The starting design was an 89-residue minibinder that laid two strands against DNA damage-binding protein CMR1 from Suillineae, with its helices adding contacts alongside.

Target sequence, possibly a single domain of the protein: MKTSSDVFAVTQDNNIIYTGSRAGIVQRFDSRITSTKGDRIFNDPRTTQNNSVTNLKIFYDWQLLTSNIDGSLAMFDLRFPSNRTPIMSFTGNINTYITKTPIAVDPHEQFLFAAGQDRRIRLWSLRTGGPPLLSPASVFQKPFEDPVRALQVVEEQEGVLGLWATSGAALHKYNLGQTMEEEFEGMER

Starting binder sequence: KTIYFFRLPVNAFKAAGNLSLLKRKLRRMVKATRLLLAGESFDFDDEGDVDDISDDDIDDFLSSLGISDFDDFVANFDDLEIVVVVDDN

Here is the predicted structure of the unmutated complex.
């Protein structure tokens, strides 16, 4: 299997391999066949030359999260590989061509975490996309002392989740608490 | 530290024309945030009394999120998702 450009990101769903290149091209390959040519998919017009794909992650068998070196974060529908428009975009991430900015997603696929070039962690809802979640307390508004090089959500016990972040020699842990959803369920009389 | 997530489906309340119930749910969010930041517990499954949360408290909370007031909130938001990070020492 061969690609037309340097591969910076790879992910796999069963027999289908997805690659993201330095040039910003996303391709898919069927590992069951010996073709050396993958299909270029999405052709996202927001991608300029050298807007490298730095991360790829598959959700729910049909969604592909893409991360580009310019800080762009977007979700595409793998069932429509010719569609140039993402189904969801996540705005406000800050990266001006740093090749390894970490992202993480919780195991329930509800929240996207990313560390920006500004040494801050931001969170997005995978349900709604758009700008980062708002916070009445500015804890994540303060930058870390050093660049954040790794983010990971870990299930430490069944149902007990933690977000781990590294900044320089420091290791930071945040417990992921309960999600509290209000619902409009009743037409109260 | 512990990260808590809140979601309020504003569009459902607006479509039903029930802004008073929307405001009550927002009072719950204000109270929950206040208690959690103070190091106290909040039982989200309990519909507890929120009559102690005033309209000014709502506007102050919304201002802390960058939203001018309740009217601006209703006019411009279809959904509210927030994150609260607290010390759990």

All structures and effects on binding described here were computed, not measured, and each outcome reflects how a structure prediction model rated the interface.

The binder's first strand made backbone hydrogen bonds along the target from Asn175 to Glu182, while its second followed the target loop from Leu133 to Phe140. Its helices met the target around Pro136, Glu182 and Phe184. Throughout, residues numbered above 100 are the target's and the rest are the binder's. Each design was made from, and compared with, the best one so far, called the parent.

## Design 1: Asn18Asp and Val83Trp

Binder Asn18, in a loop, only grazed target Phe184, while Val83 on the second strand rested against Leu133. Predicted binding was stronger, and both mutations were carried forward.

Asp18 remained peripheral. Trp83 kept the strand's backbone bonds, reached Leu123, Ser135, Ser138 and Phe140, and hydrogen-bonded to the Leu133 backbone. It probably filled space that valine left open, although the two mutations were not tested apart.

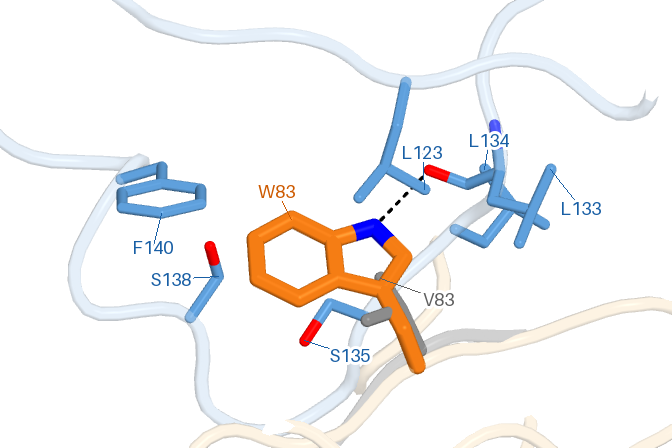
Val83Trp, with the old side chain in gray, the new one in orange and target residues, including Leu123, Leu133 and Phe140, in blue. Each close-up shows one of several predicted models, with close polar atoms joined by dashes; the text counts only contacts that most of the models share.

## Design 2: Phe13Ile and Arg28Tyr

Phe13 on the binder's first helix lay against target Phe184, and Arg28 on the second formed a salt bridge with Glu182. This design scored below the parent and was set aside.

Neither replacement held a lasting contact with the target. Losing the aromatic packing, the charge pair or both could account for the drop.

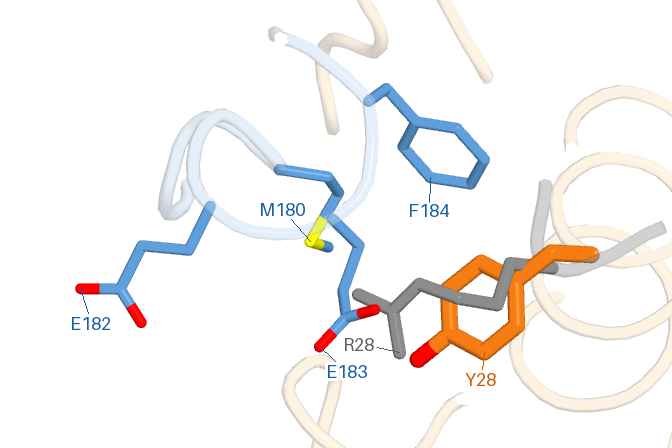
Arg28Tyr beside target Met180, Glu182 and Phe184.

## Design 3: Lys1Arg, Phe5Leu and Arg28Ile

The binder's terminal Lys1 touched target Tyr174, first-strand Phe5 sat against Phe111 and Thr179, and Arg28 paired with Glu182. Predicted affinity was far lower, so the parent stayed.

Arg1 behaved like lysine, but Ile28 could not form the salt bridge. Leu5 still reached the hydrophobic patch, though without a backbone bond to Gln178. The missing charge and the missing aromatic ring were both plausible costs.

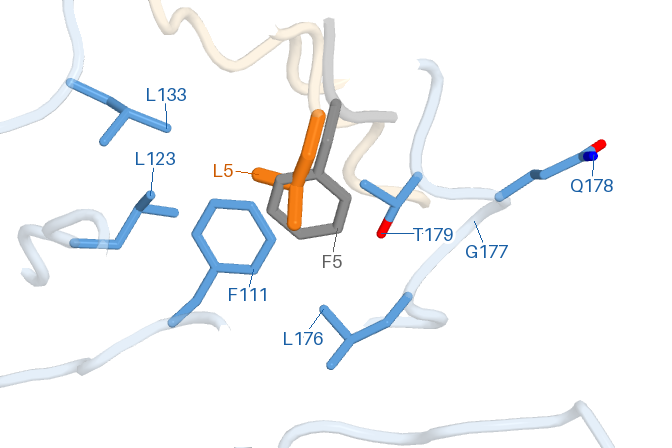
Phe5Leu among target Phe111, Leu123, Leu133 and Thr179.

## Design 4: Lys1Pro, Trp83Leu and Asp87Glu

Binder Lys1 leaned on target Tyr174, Trp83 spanned Leu123, Leu133 and Phe140, and Asp87 near the chain's end had no stable partner. The design scored above the parent and replaced it, with all three mutations kept.

Pro1 preserved lysine's contacts, and Glu87 brushed Val139. Leu83 gave up Ser138 and Phe140 but, like tryptophan, reached Leu123. Binder Phe5 also regained a contact with Leu133 that had vanished in design 1. Leucine may have filled the site with less crowding, but its share of the gain was not isolated.

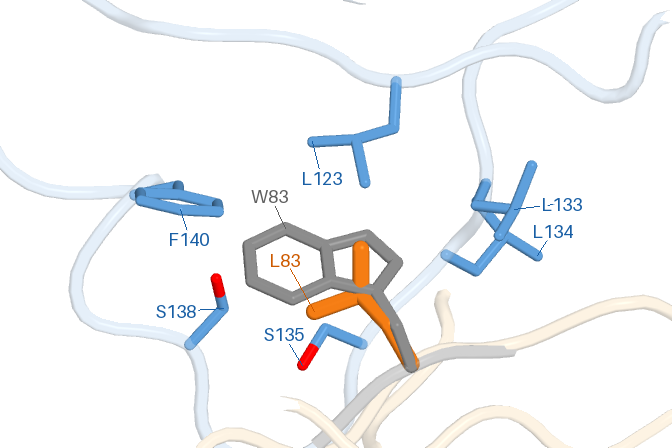
Trp83Leu with target Leu123, Leu133, Ser135 and Phe140.

## Design 5: Phe44Asp, Ile67Tyr and Ile82Gln

In the binder's loops, Phe44 covered target Met180 and Ile67 skimmed Leu134, which second-strand Ile82 contacted more fully. Predicted binding was much weaker, and the mutations were dropped.

Asp44 lost hold of the target, while Tyr67 and Gln82 kept roughly the old contacts. Elsewhere, binder Leu21 left Phe184 and Leu37 left Ala137. Putting polar groups at two hydrophobic positions may have disturbed both the interface and the binder's own packing.

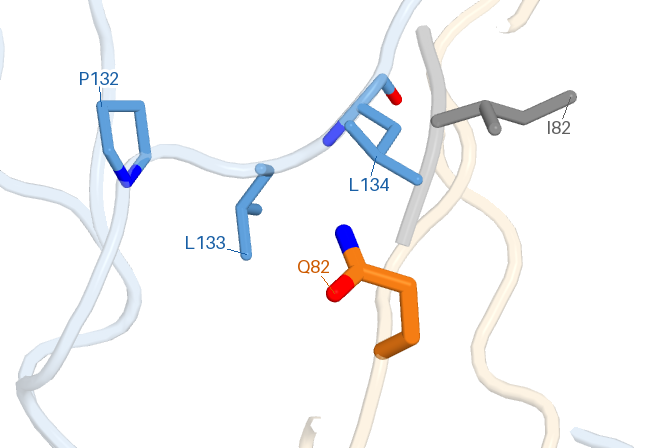
Ile82Gln near target Pro132, Leu133 and Leu134, with the old binder superimposed on the new pose.

## Design 6: Leu36Pro and Phe61Tyr

Leu36 on the binder's second helix made slight contact with target Met180, and Phe61 on the third lay against Pro136. The result scored far below the parent and was discarded.

The binder could not be placed reliably, so no new contacts could be read. Proline lacks the backbone hydrogen that a helix needs, making it a natural suspect, though the tyrosine may also have mattered.

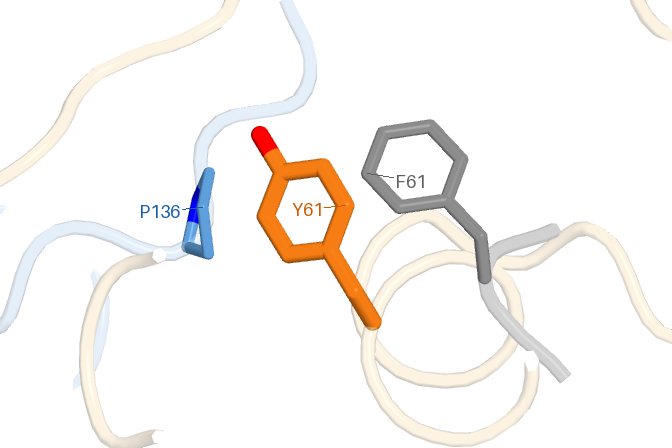
Phe61Tyr next to target Pro136.

## Design 7: Arg7Lys and Asp18Glu

First-strand Arg7 formed a salt bridge with target Glu181 while lying close to the like-charged Arg127, and Asp18 hardly reached Phe184. Predicted affinity was essentially unchanged, and the parent was retained.

Lys7 kept the backbone bonds to Met180 and Glu182 but lost both the salt bridge and the close approach to Arg127. Glu18 settled against Phe184. These gains and losses may have cancelled.

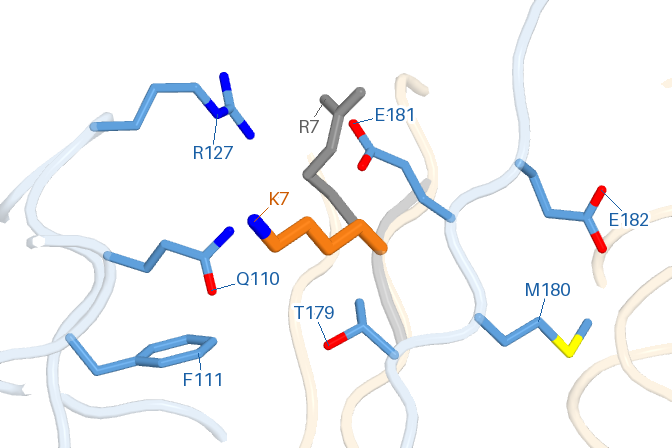
Arg7Lys with target Arg127, Thr179 and Glu181.

## Design 8: Asp79Val and Val85Ser

Toward opposite ends of the binder's second strand, Asp79 lightly touched target Arg127 and Thr128, and Val85 rested on Val139. Predicted affinity was higher, making this design the new parent.

Val79 packed against Thr128. Ser85 contacted Ser138 and Val139 and hydrogen-bonded to the backbones of Ala137 and Val139, while binder Asp88 recovered a bond to Asn175. A small polar residue seemed to suit the exposed backbone of this target loop, although either mutation could have driven the gain.

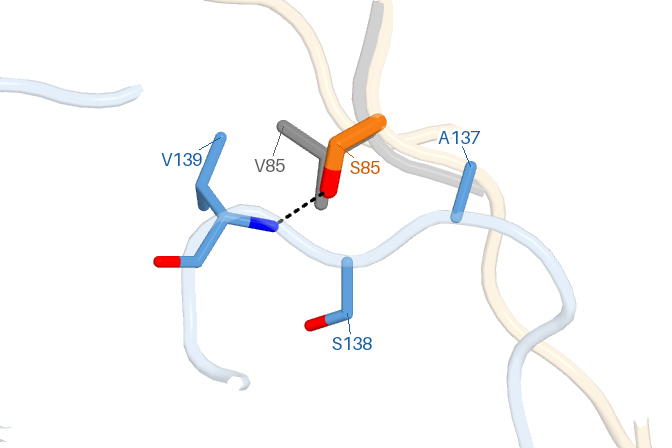
Val85Ser alongside target Ala137, Ser138 and Val139.

## Design 9: Phe5Trp, Glu81Asp and Asp88Ser

Binder Phe5 now nestled among target Phe111, Leu123, Leu133, Leu176 and Thr179. Second-strand Glu81 hydrogen-bonded to Ser125 and Thr128, as Asp88 did to Asn175. With these mutations, predicted binding was far weaker, and the parent stood.

Trp5 no longer touched Leu123 or Leu176, and the shorter Asp81 and Ser88 lost their predecessors' hydrogen bonds. An oversized ring and reduced polar reach may both have contributed.

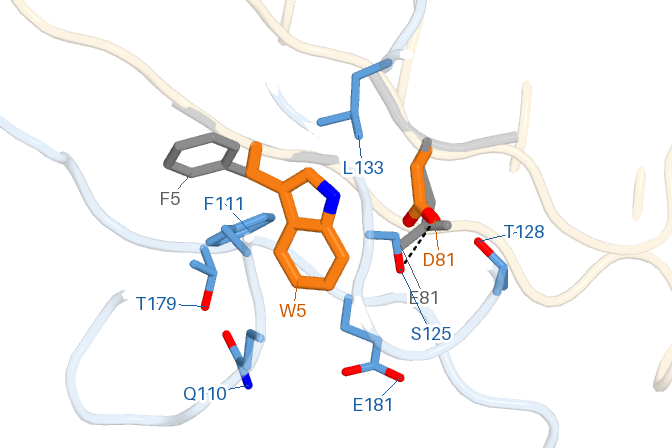
Phe5Trp and Glu81Asp with target Phe111, Ser125, Thr128 and Leu133.

## Design 10: Phe44Gly and Glu81Ser

In the parent, Phe44 lay across target Met180, Glu181 and Glu182, and Glu81 bonded to Ser125 and Thr128. The design scored far below it and was not kept.

No dependable bound arrangement emerged. On chemical grounds, glycine would remove the loop's packing surface and add flexibility, while serine would probably be too short to stand in for glutamate.

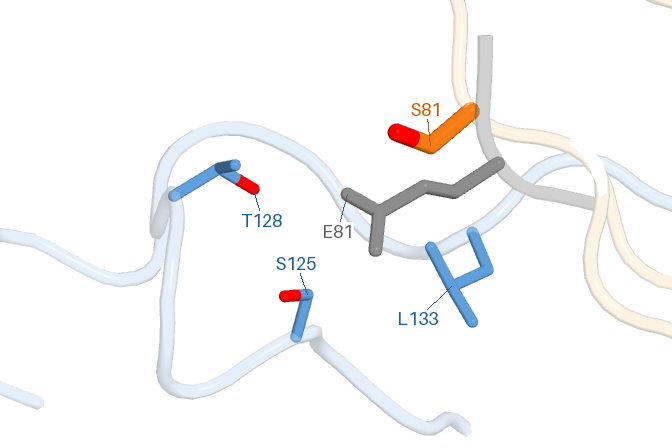
Glu81Ser near target Ser125, Thr128 and Leu133.

## Design 11: Phe44Lys and Glu81Asp

The same binder residues changed again: Phe44 over target Met180 to Glu182, and Glu81 beside Ser125 and Thr128. Predicted affinity was lower, leaving the parent in place.

Lys44 retained only Met180. Asp81 bonded to Thr128 and, through its backbone, to Leu134, but missed Ser125. Lysine's hydrocarbon stem and aspartate's carboxylate may have served as partial substitutes, which would fit a smaller loss than in design 10.

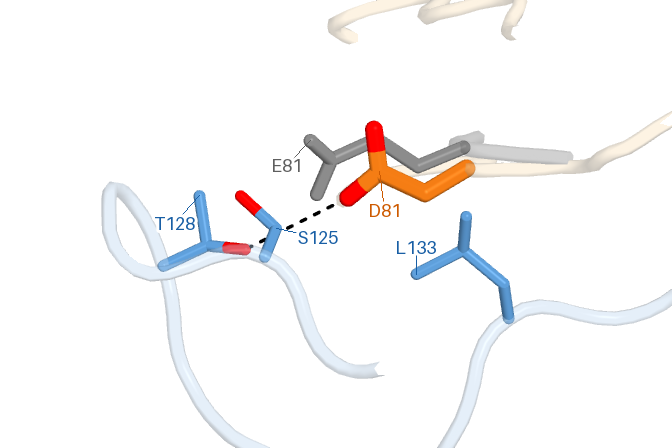
Glu81Asp with target Ser125, Thr128 and Leu133.

## Design 12: Arg28Tyr and Ile82Arg

Binder Arg28 supplied a salt bridge to target Glu182, and Ile82 sat against Leu134. Predicted binding was much weaker, and neither mutation was kept.

The binder's placement was too uncertain to interpret. Arg28Tyr had accompanied a milder loss in design 2, so a charge beside hydrophobic Leu134 may have added to the damage.

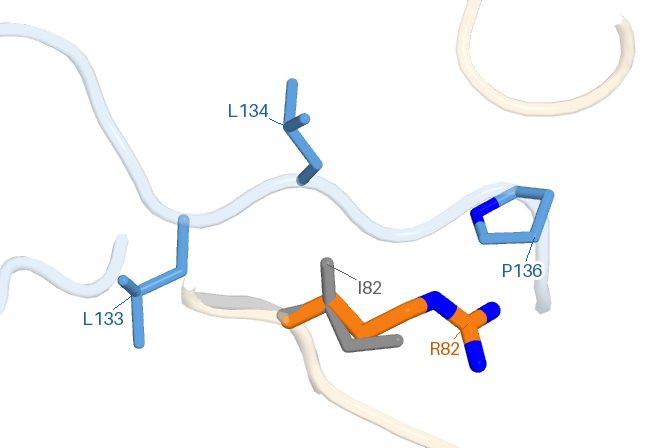
Ile82Arg beside target Leu133, Leu134 and Pro136.

## Design 13: Phe5Met, Ala12Met and Glu81Met

Binder Phe5 occupied the patch around target Phe111, first-helix Ala12 touched Phe184, and Glu81 bonded to Ser125 and Thr128. This combination scored far below the parent and went no further.

Met12 still touched Phe184, but Met5 packed only against Phe111 and Leu133. Met81 lay near Ser125 without glutamate's side-chain hydrogen bonds. Flexible, nonpolar methionine probably made a poor replacement for the flat ring, the carboxylate or both.

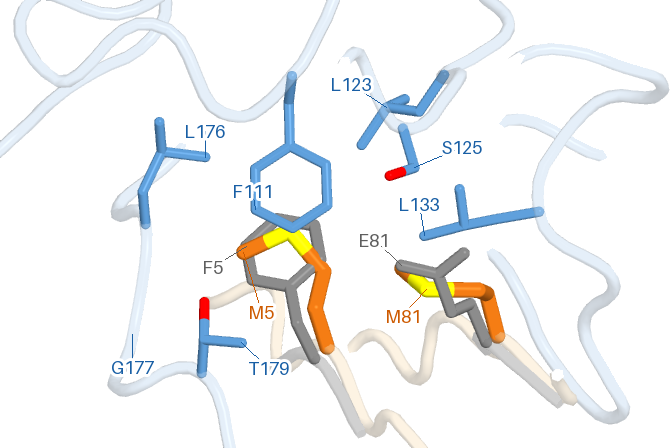
Phe5Met and Glu81Met among target Phe111, Leu123, Ser125 and Leu133.

## Design 14: Phe5Tyr, Phe6Ile and Leu80Phe

On the binder's strands, Phe5 faced the target's Phe111 patch, Phe6 rested on Met180, and Leu80 grazed Leu134. Predicted binding was about the same, so the parent remained.

Ile6 and Phe80 reproduced the old contacts. Tyr5 held Phe111, Leu133 and Thr179 but lost Leu123, Leu176 and the backbone bond to Gln178. Tryptophan had shown the same pattern, so these contacts alone did not explain the outcome. A ring of phenylalanine's size may have been tolerated, or the accompanying mutations may have made the difference.

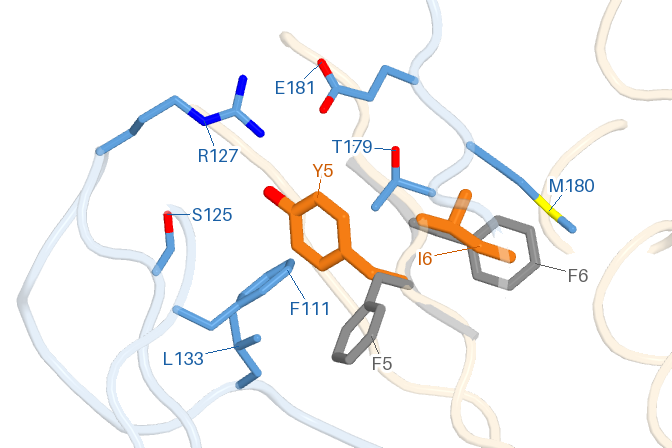
Phe5Tyr and Phe6Ile with target Phe111, Leu133, Thr179 and Met180.

## Design 15: Phe6Leu and Leu65Thr

Binder Phe6 contacted target Met180, and Leu65 on the third helix covered Leu134, Ser135 and Pro136. Predicted affinity came out lower, and the pair was dropped.

Both replacements kept the same partners, and contacts elsewhere were both gained and lost, leaving no clear cause. Since design 14 had tolerated an aliphatic residue at position 6, the smaller, more polar threonine was perhaps the likelier source.

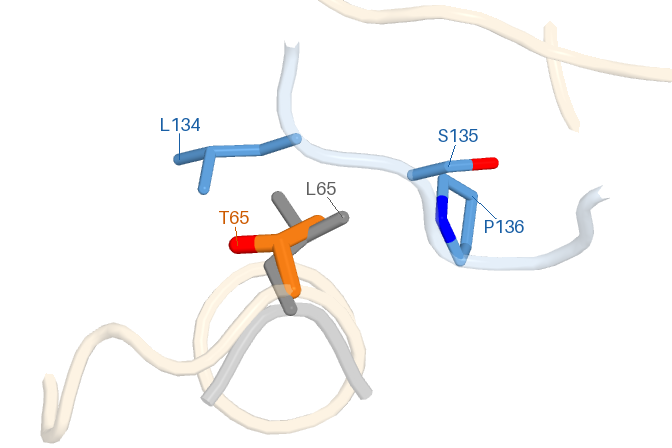
Leu65Thr against target Leu134, Ser135 and Pro136.

## Design 16: Arg28Tyr and Ile82Val

Binder Arg28 paired with target Glu182, while Ile82 pressed on Leu134. The design scored below the parent and was not adopted.

Tyr28 lay against Met180 with no salt bridge, and Val82 only skimmed the target loop. Binder Glu47 also came near the like-charged Glu182. Poorer charge pairing and looser packing probably both counted. The loss was milder than in design 12, which differed only at position 82, suggesting that valine suited that site better than arginine.

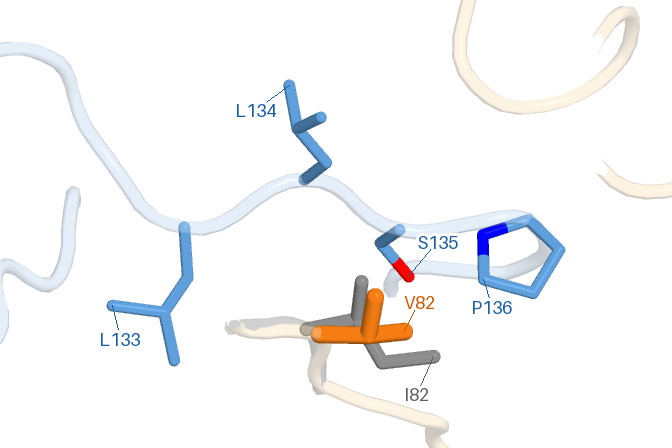
Ile82Val along target Leu133, Leu134, Ser135 and Pro136.

## Design 17: Pro1Met, Phe44Val and Phe61Met

Binder Pro1 touched target Tyr174, Phe44 spanned Met180 to Glu182, and Phe61 met Pro136. Predicted binding was far weaker, and the parent was kept.

The model found no convincing placement, so contacts offered no explanation. Removing two aromatic side chains may have undermined the binder's fold as well as its interface.

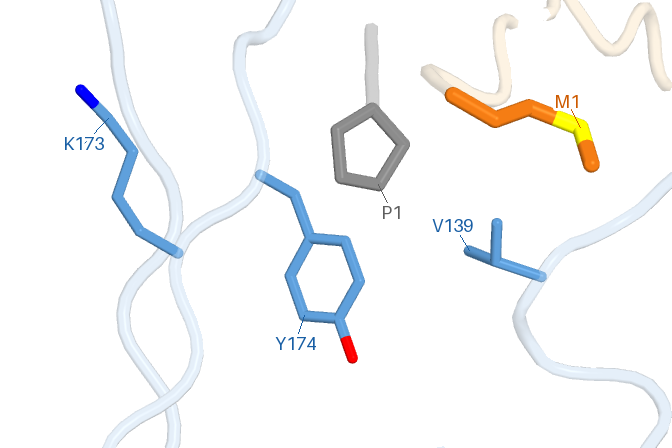
Pro1Met near target Val139, Lys173 and Tyr174, with the variant superimposed on the parent's pose.

## The final design and what the target wants

Design 8 was the best overall. It scored far above the starting design, had a confidently predicted interface, and carried Lys1Pro, Asn18Asp, Asp79Val, Val83Leu, Val85Ser and Asp87Glu.

Final binder sequence: PTIYFFRLPVNAFKAAGDLSLLKRKLRRMVKATRLLLAGESFDFDDEGDVDDISDDDIDDFLSSLGISDFDDFVANFDVLEILVSVEDN

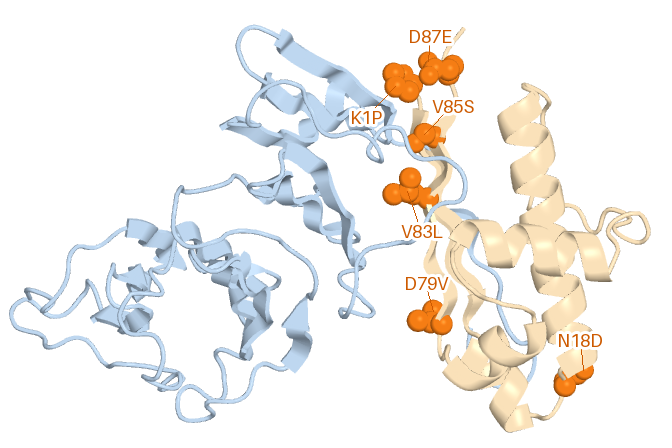
The final complex, with the target in pale blue, the binder in pale orange and side chains that differ from the start as orange spheres.

Because mutations always came in groups, preferences at single positions remain inferences. The predictions favored a binder with one strand hydrogen-bonded along target Asn175 to Glu182 and another following the Leu133 to Val139 loop. For the hydrophobic patch of Phe111, Leu123 and Leu133, they favored phenylalanine at binder position 5, with tyrosine tolerated, and a nonpolar residue longer than valine at 83, with leucine in the best design. Further packing came from binder Phe44 over Met180, Phe13 against Phe184, and Ile82, Leu65 and Phe61 around Leu134 and Pro136.

Among polar contacts, the predictions favored arginine at binder position 28 for target Glu182, glutamate at 81 to reach both Ser125 and Thr128, and serine at 85, introduced together with Val79, for the loop's backbone. They disfavored designs that removed the charge at 28, shortened or neutralized 81, gave up the ring at 44, put tryptophan or a nonaromatic residue at 5, made 65 or 82 smaller or more polar, or placed proline in the second helix.